Stepwise substitutions in an antibody Fv against an enterococcal immunoglobulin-like domain

The target is an immunoglobulin-like domain-containing protein from unclassified Enterococcus, and the sequence shown may be only one domain of it.

Target sequence: MNIFKNQQRPKPPQLEIQINDYNVSNDQQISGFYTGGVLEQAKLIVNSAVLSTGGDFDNGNFTYWVGVNVLTTSDTVQLEFYSGGSLVTTKEVNITED

Starting antibody Fv, heavy and light chains, each numbered sequentially: VH: QVQLVQSGAEVKKPGSSVKVSCKASGGTVRRFFISWVRQAPGQGLEWMGWILAIINRTNYAQKFQGRVIITADESSNTAYMELNSLKSEDTAVYYCAKDGDDDGDDYVDIFDIRFSIWGQGTMVTVSS VL: DIVLTQTPLSLPVSLGDQASISCRSSQSPGKNNGYRGAHWYLQKPGQSPKLLIYKISNRYSGVPDRFSGSGSGTDFTLKISRVEAEDLGVYFCSQLAGDYTITFGAGTKLELK

Predicted complex (target, then binder):
């Protein structure tokens, strides 16, 4: 890696996040994976309200515990993803049911 | 400073319903996590359910499912608990309680439900 | 469903005594199971309950430092280093379950002997 004089540094990998569908009938956690960056924390947002902070991020896989009886298919659900205390991106969570 | 003020004592006949109010001040009830907890004479505390109005969600203890309805009215800044099909064993003091700190903060943390603010209680007596 | 077992149910003391109240849960706290550590409330005669200790060991604002909480696994303890008259009443522990339901222990009555 040339960190001093390279005017055309290689572009860093783009952060990519994929979130599995959350099925209100079967799931207790939101889950997914991420590449191209470091993520350390998330916030759960439901209908524009921040409900919690948390998430476990390990080797490009993440989980976010939600439990049961909180989310419905009529909700707008998002996760805000953080690195170093700074918001990196916000992603929608697709909510399904059996 | 957040405060919760409840409606007055009620005497009810078996088979009727009661609706207890819980008026909030120092914050907006829509943003509160409000639980209802009851206490029969000489007994312990029994959680009945909660409402989180900002996301239109309620949760009820299994014992009360189908008999309890918890609501919030934004225009009056008041939460309500209605208990239907009353029996003598429903005689109790009914409390509303708010999760979190007393500063009126808009942030809700549903993973740390602790009842920091309580209403004064409403005695409901069910007798024939 | 979780069960919270408090012991003792009645604790007679003299003023100035140490007091210790136990709460045992059928379910340990954990990030991935939704169960949270115990909270403690005091209810004085004729009053609403008030929060003393949250998340096992954190004193709520305005609670005197003679109150302390501890616990690990399923066992939680509330201690009062020197009981004062205003400490008399019924102590309840509580725990949040993974389905966002709340359970209270049956209570421990702290009273003068």

No binder described here has been made or tested; the structures and the effects on binding are all computed.

The first step pairs heavy I55F in CDR-H2 with light Y100L in CDR-L3. In the starting design, I55 packs against target V46 and L51, while Y100 lies against W65, V66, G67 and V70 and hydrogen-bonds to the backbone of V66. The pair comes out level in the prediction, so the starting design remains the running best. F55 reaches N47 and A49 as well, but L100 keeps only V70. Perhaps the wider aromatic contact offsets what the smaller leucine gives up.

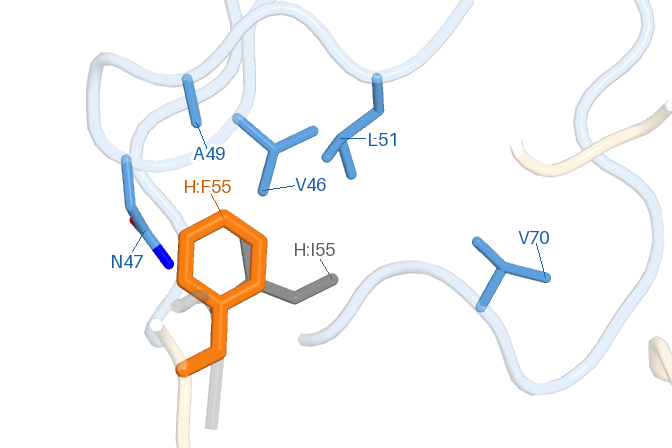
Heavy I55F near target V46, N47, A49, L51 and V70, with the old side chain in gray, the new one in orange and the target in blue. Throughout, dashed lines are the polar contacts of just the one model drawn; the text goes by what most predictions agree on, which may be fewer bonds.

The next step changes two CDR-H2 residues, I55L and R57N. Heavy R57 forms a salt bridge with target D75, hydrogen-bonds to the backbone of V70 and packs on V70 and T72. The double substitution is predicted to diminish binding greatly, and it is dropped. The model settles on no reliable placement for either new residue. Asparagine has no charge to offer D75, a likely part of the loss, though I55L is not tested apart from it.

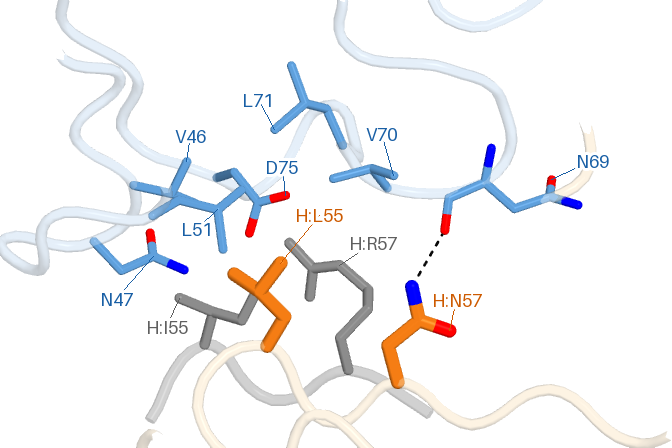
Heavy I55L and R57N, with target V46, N47, L51, N69, V70, L71 and D75.

Heavy R57 changes again, now to tryptophan, together with light R36S in CDR-L1. Light R36 makes only slight contact with target W65. This variant falls far behind in the prediction, and the running best stands. Neither replacement is placed with confidence. Tryptophan brings a large aromatic surface but no positive charge, so the lost pairing with D75 is again a plausible cause.

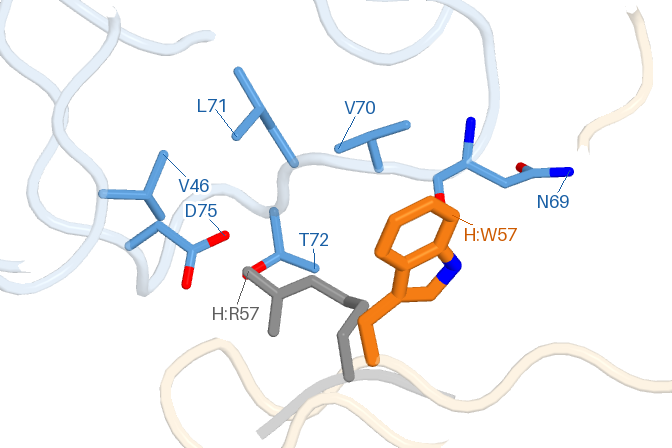
Heavy R57W, with target V46, N69, V70, L71, T72 and D75.

Two CDR-H3 substitutions follow, heavy Y107M and D109Y. Y107 packs on target V50 and hydrogen-bonds to T53; D109 lightly touches L51 and S52. Together they are predicted to diminish binding severely, and neither is kept. No dependable contacts can be read for M107 or Y109. Methionine lacks the hydroxyl that tyrosine can use in a hydrogen bond, which may contribute, but the two effects cannot be separated.

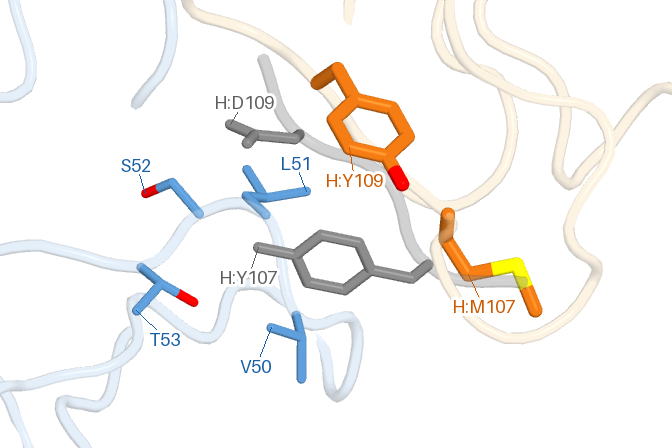
Heavy Y107M and D109Y, the variant laid onto the earlier design's pose, with target V50, L51, S52 and T53.

Heavy R57F is then combined with heavy D109E, which lengthens the acidic side chain beside target L51 and S52 while keeping its charge. In the prediction the pair comes out far behind the running best, which is unchanged. The model is unsure where F57 and E109 sit. Phenylalanine, like the other uncharged residues tried at 57, cannot form a salt bridge with D75; what D109E adds to the loss is unknown.

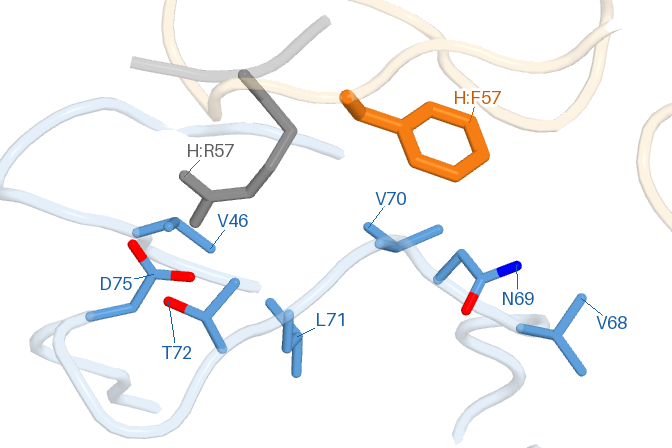
Heavy R57F, with target V46, V68, N69, V70, L71, T72 and D75.

Light R36T stands alone in the following step. The arginine it replaces, in CDR-L1, only grazes target W65. Predicted binding is essentially unchanged, and R36 stays. T36 makes no lasting contact with the target. The result fits a marginal role for this side chain, whose charge has no acidic partner among the listed contacts.

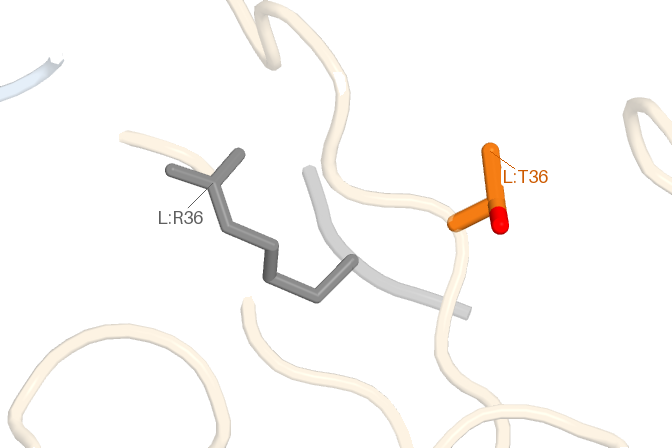
Light R36T, the old binder laid onto the new pose, with no target residue close enough to be drawn.

Heavy I110T, also a single substitution, falls in CDR-H3. I110 packs on target L51 and V70, and its backbone pairs with that of L51 through a hydrogen bond. The threonine variant comes out far behind in the prediction and is set aside. T110 has no trustworthy placement. Its hydroxyl makes it more polar than isoleucine, probably a poor match for a site lined by leucine and valine.

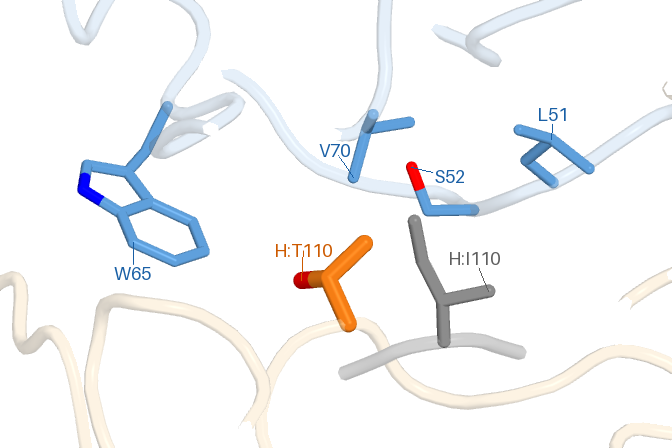
Heavy I110T, the variant laid onto the earlier design's pose, with target L51, S52, W65 and V70.

Heavy I55M and light Y100W are tried together. The first replaces the isoleucine packed on target V46 and L51; the second enlarges the aromatic residue lying along W65, V66, G67 and V70. This combination is predicted to diminish binding, and the running best is retained. Neither new side chain is placed reliably, so the contacts do not explain the result. Tryptophan's extra bulk may be hard to fit, but methionine could equally be at fault.

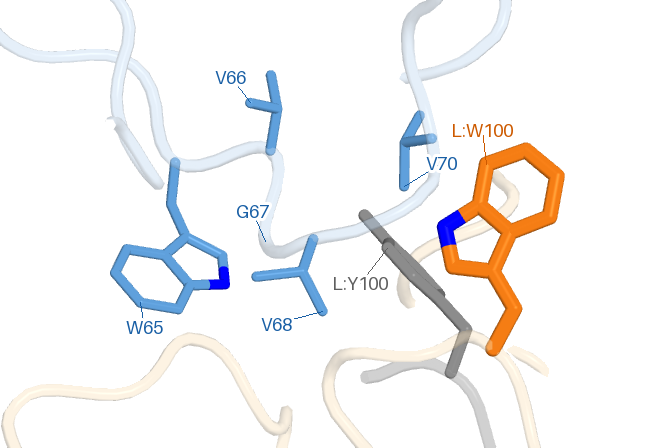
Light Y100W, with target W65, V66, G67, V68 and V70.

Light Y100W returns beside heavy I110W, which puts a much larger side chain where isoleucine meets target L51 and V70. The pair comes out behind in the prediction, and both positions revert. Again the model offers no firm contacts for the new residues. Two bulky aromatics may crowd the interface, although nothing here shows which one costs more.

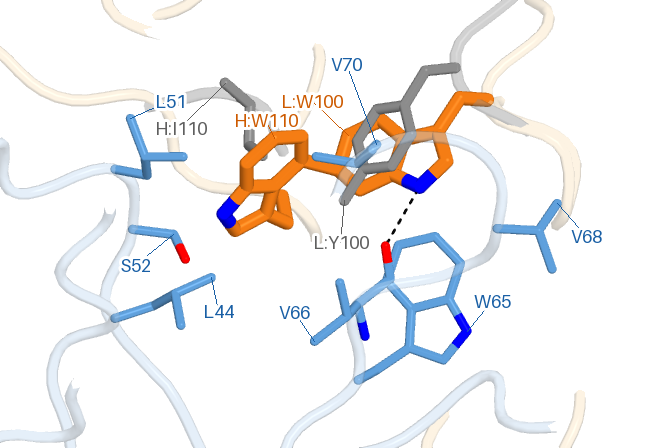
Light Y100W and heavy I110W, with target L44, L51, S52, W65, V66, V68 and V70.

The next step takes light N32G in CDR-L1 together with light Y100L. N32 hydrogen-bonds to target Q29, and Y100 has the broad contacts already described. This pair is predicted to boost binding, and both substitutions enter the running best. G32 only brushes D56, and L100 packs on V70. Elsewhere, light G98 gains a backbone-to-backbone hydrogen bond with V68, while light K31 loses its salt bridge with D56. The leaner side chains may let the loops settle differently, but the contacts do not say which substitution matters.

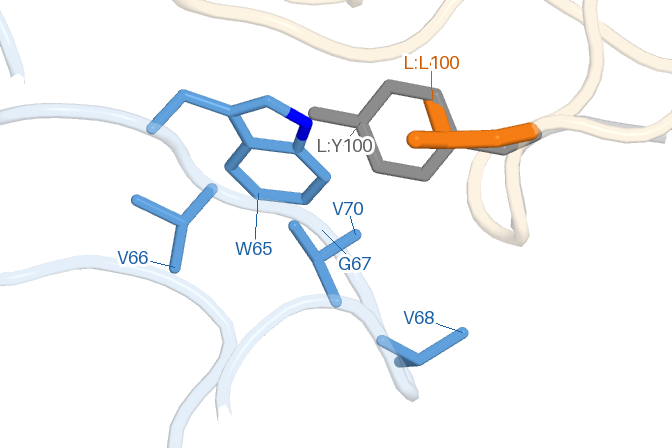
Light Y100L, with target W65, V66, G67, V68 and V70.

On this new background, heavy R57S is joined by light G34E in CDR-L1. R57 still forms its salt bridge with target D75 and its hydrogen bond to the backbone of V70; G34 barely meets W65. The variant is predicted to diminish binding drastically, so neither residue is carried forward. S57 and E34 both lack a confident placement. Serine is small and uncharged, and the loss of the D75 pairing is the likeliest contributor, with G34E untested by itself.

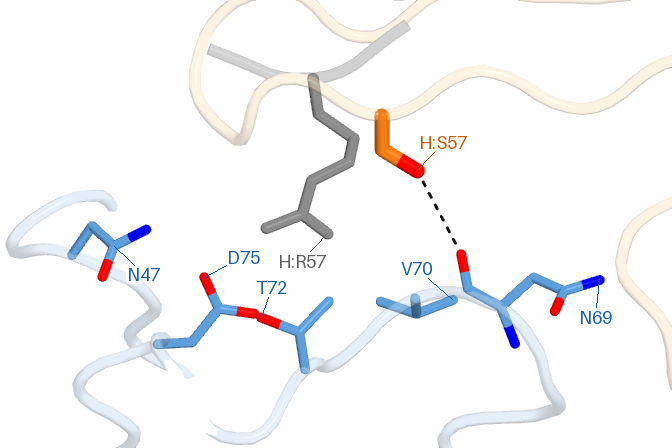
Heavy R57S, with target N47, N69, V70, T72 and D75.

Heavy I110V comes next, alone. In the running best, I110 packs on target L51 and keeps the backbone hydrogen bond with it. The valine variant comes out ahead in the prediction and becomes the running best. V110 preserves both contacts, and heavy Y107 now packs on L51 too. A slightly smaller side chain that is still nonpolar probably suits this site, in keeping with the poor showing of polar threonine.

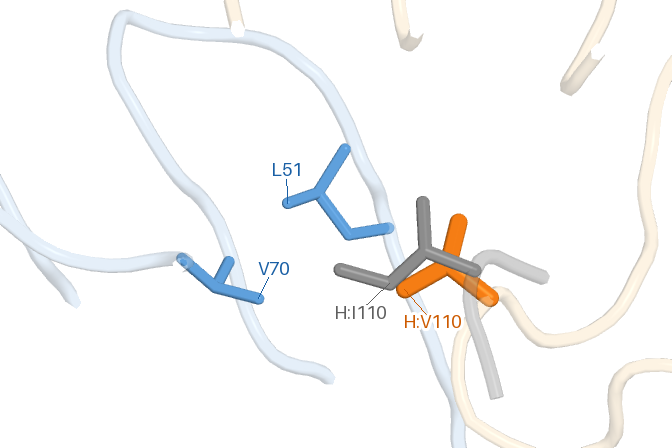
Heavy I110V, with target L51 and V70.

Heavy V108L in CDR-H3 and light G34I in CDR-L1 are paired. V108 sits lightly against target L51, and G34 against W65. Predicted binding is diminished, and the running best is kept. L108 does pack on L51, but Y107 loses its packing there, light N33 leaves G54 and G55, and I34 finds no stable contact. The added bulk may disturb neighboring residues, from either side or both.

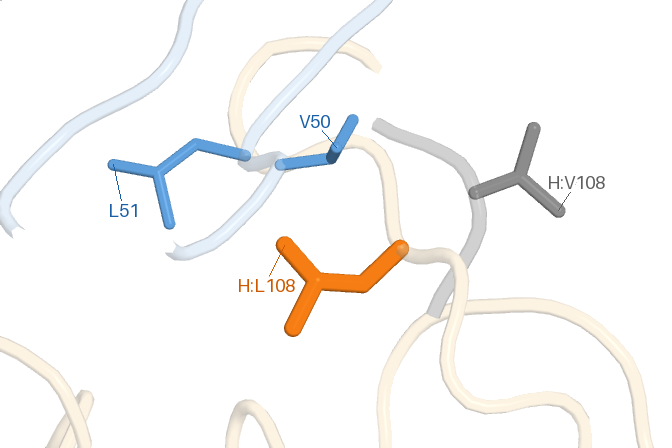
Heavy V108L, with target V50 and L51.

Light G98V is a single substitution in CDR-L3, where the glycine lies close to target Q28, W65, G67 and V68 without firm contact. It comes out level with the running best in the prediction, and G98 is retained. V98 gains a backbone-to-backbone hydrogen bond with V68, while heavy R57 loses packing on V70. The gain and the loss may roughly cancel.

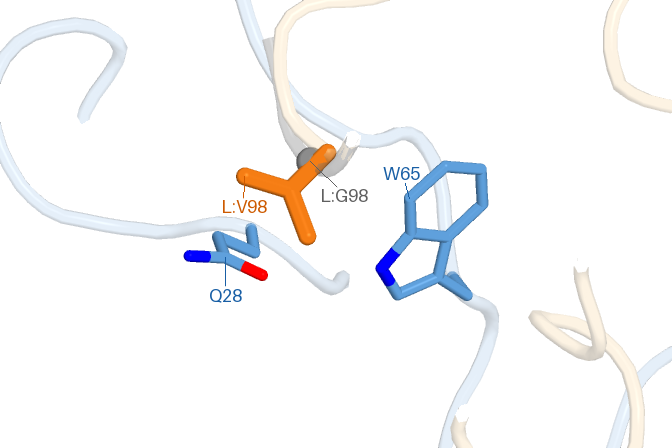
Light G98V, with target Q28 and W65.

Position 98 is then changed to serine, light G98S, alongside heavy D102S in CDR-H3. Heavy D102 has no stable target contact. The pair is predicted to boost binding, and both serines join the running best. S98 forms the backbone hydrogen bond with V68, and heavy D109 gains one to S52, despite some packing lost elsewhere. Since valine made the same V68 bond without benefit, that bond alone does not explain the result; D102S may help indirectly.

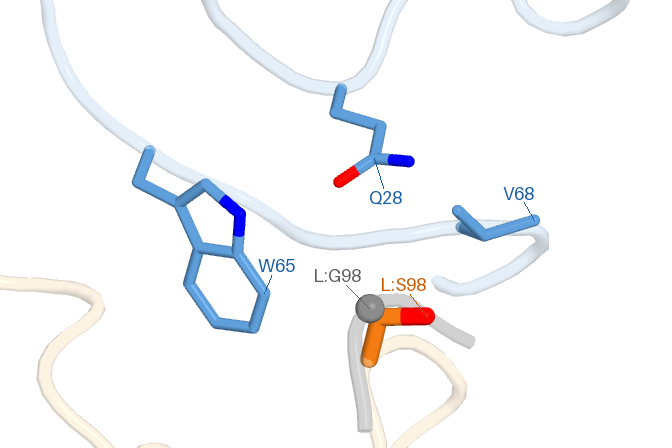
Light G98S, with target Q28, W65 and V68.

Light S98Y and D99L place two larger side chains side by side in CDR-L3. S98 holds its backbone bond to target V68, which D99 barely reaches. The double substitution falls far behind in the prediction and is not adopted. Y98 packs on Q28 and W65, and L99 on V68, yet the S98 backbone bond disappears, as do heavy Y107's contacts with V50 and L51 and D109's bond to S52. The new bulk probably costs more than it adds.

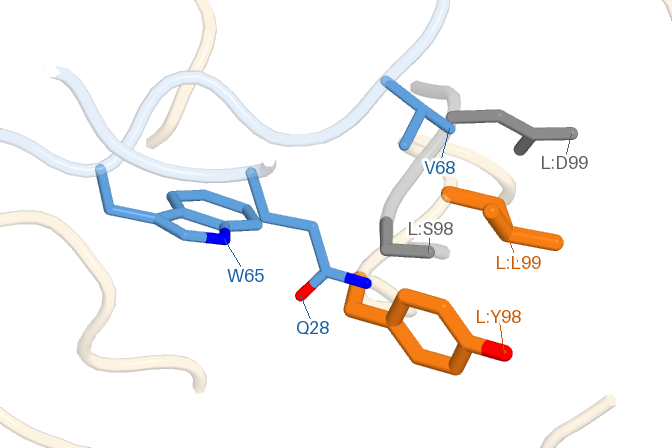
Light S98Y and D99L, with target Q28, W65 and V68.

The overall best is therefore the running best with heavy D102S and I110V and light N32G, G98S and Y100L, predicted to bind far better than the starting design.

Final design, heavy and light chains: VH: QVQLVQSGAEVKKPGSSVKVSCKASGGTVRRFFISWVRQAPGQGLEWMGWILAIINRTNYAQKFQGRVIITADESSNTAYMELNSLKSEDTAVYYCAKDGDSDGDDYVDVFDIRFSIWGQGTMVTVSS VL: DIVLTQTPLSLPVSLGDQASISCRSSQSPGKGNGYRGAHWYLQKPGQSPKLLIYKISNRYSGVPDRFSGSGSGTDFTLKISRVEAEDLGVYFCSQLASDLTITFGAGTKLELK

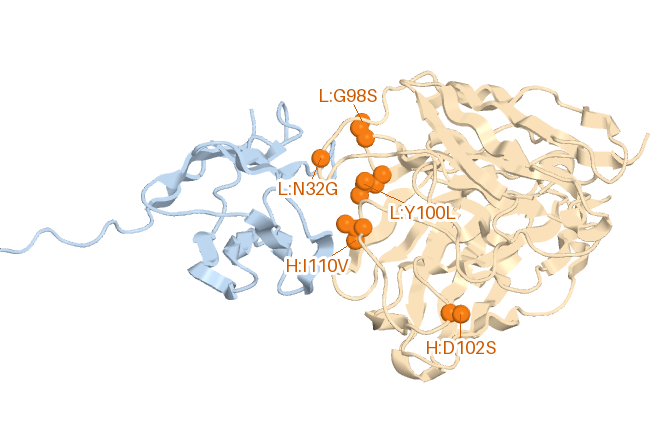
The whole final complex, with the target in pale blue, the binder in pale orange and the side chains that differ from the start as orange spheres.

For this target, the predictions favor a positively charged arginine at heavy 57, facing D75 and the backbone of V70; all four uncharged replacements fall far behind, though each has a companion. Heavy 110 wants a compact, nonpolar side chain against L51: valine is preferred to isoleucine, and threonine is best avoided. Beside it, Y107 and D109 hydrogen-bond to the V50–T53 stretch and seem worth keeping, on evidence from paired substitutions only. In the light chain, leucine at 100 is tolerated or better, whereas tryptophan there appears only in losing pairs. Position 98 accepts small residues that allow the backbone bond to V68, and the one trial of tyrosine there, made with D99L, fares badly. Light R36 appears dispensable. More broadly, extra contacts from bulky side chains are a poor guide when they cost established hydrogen bonds.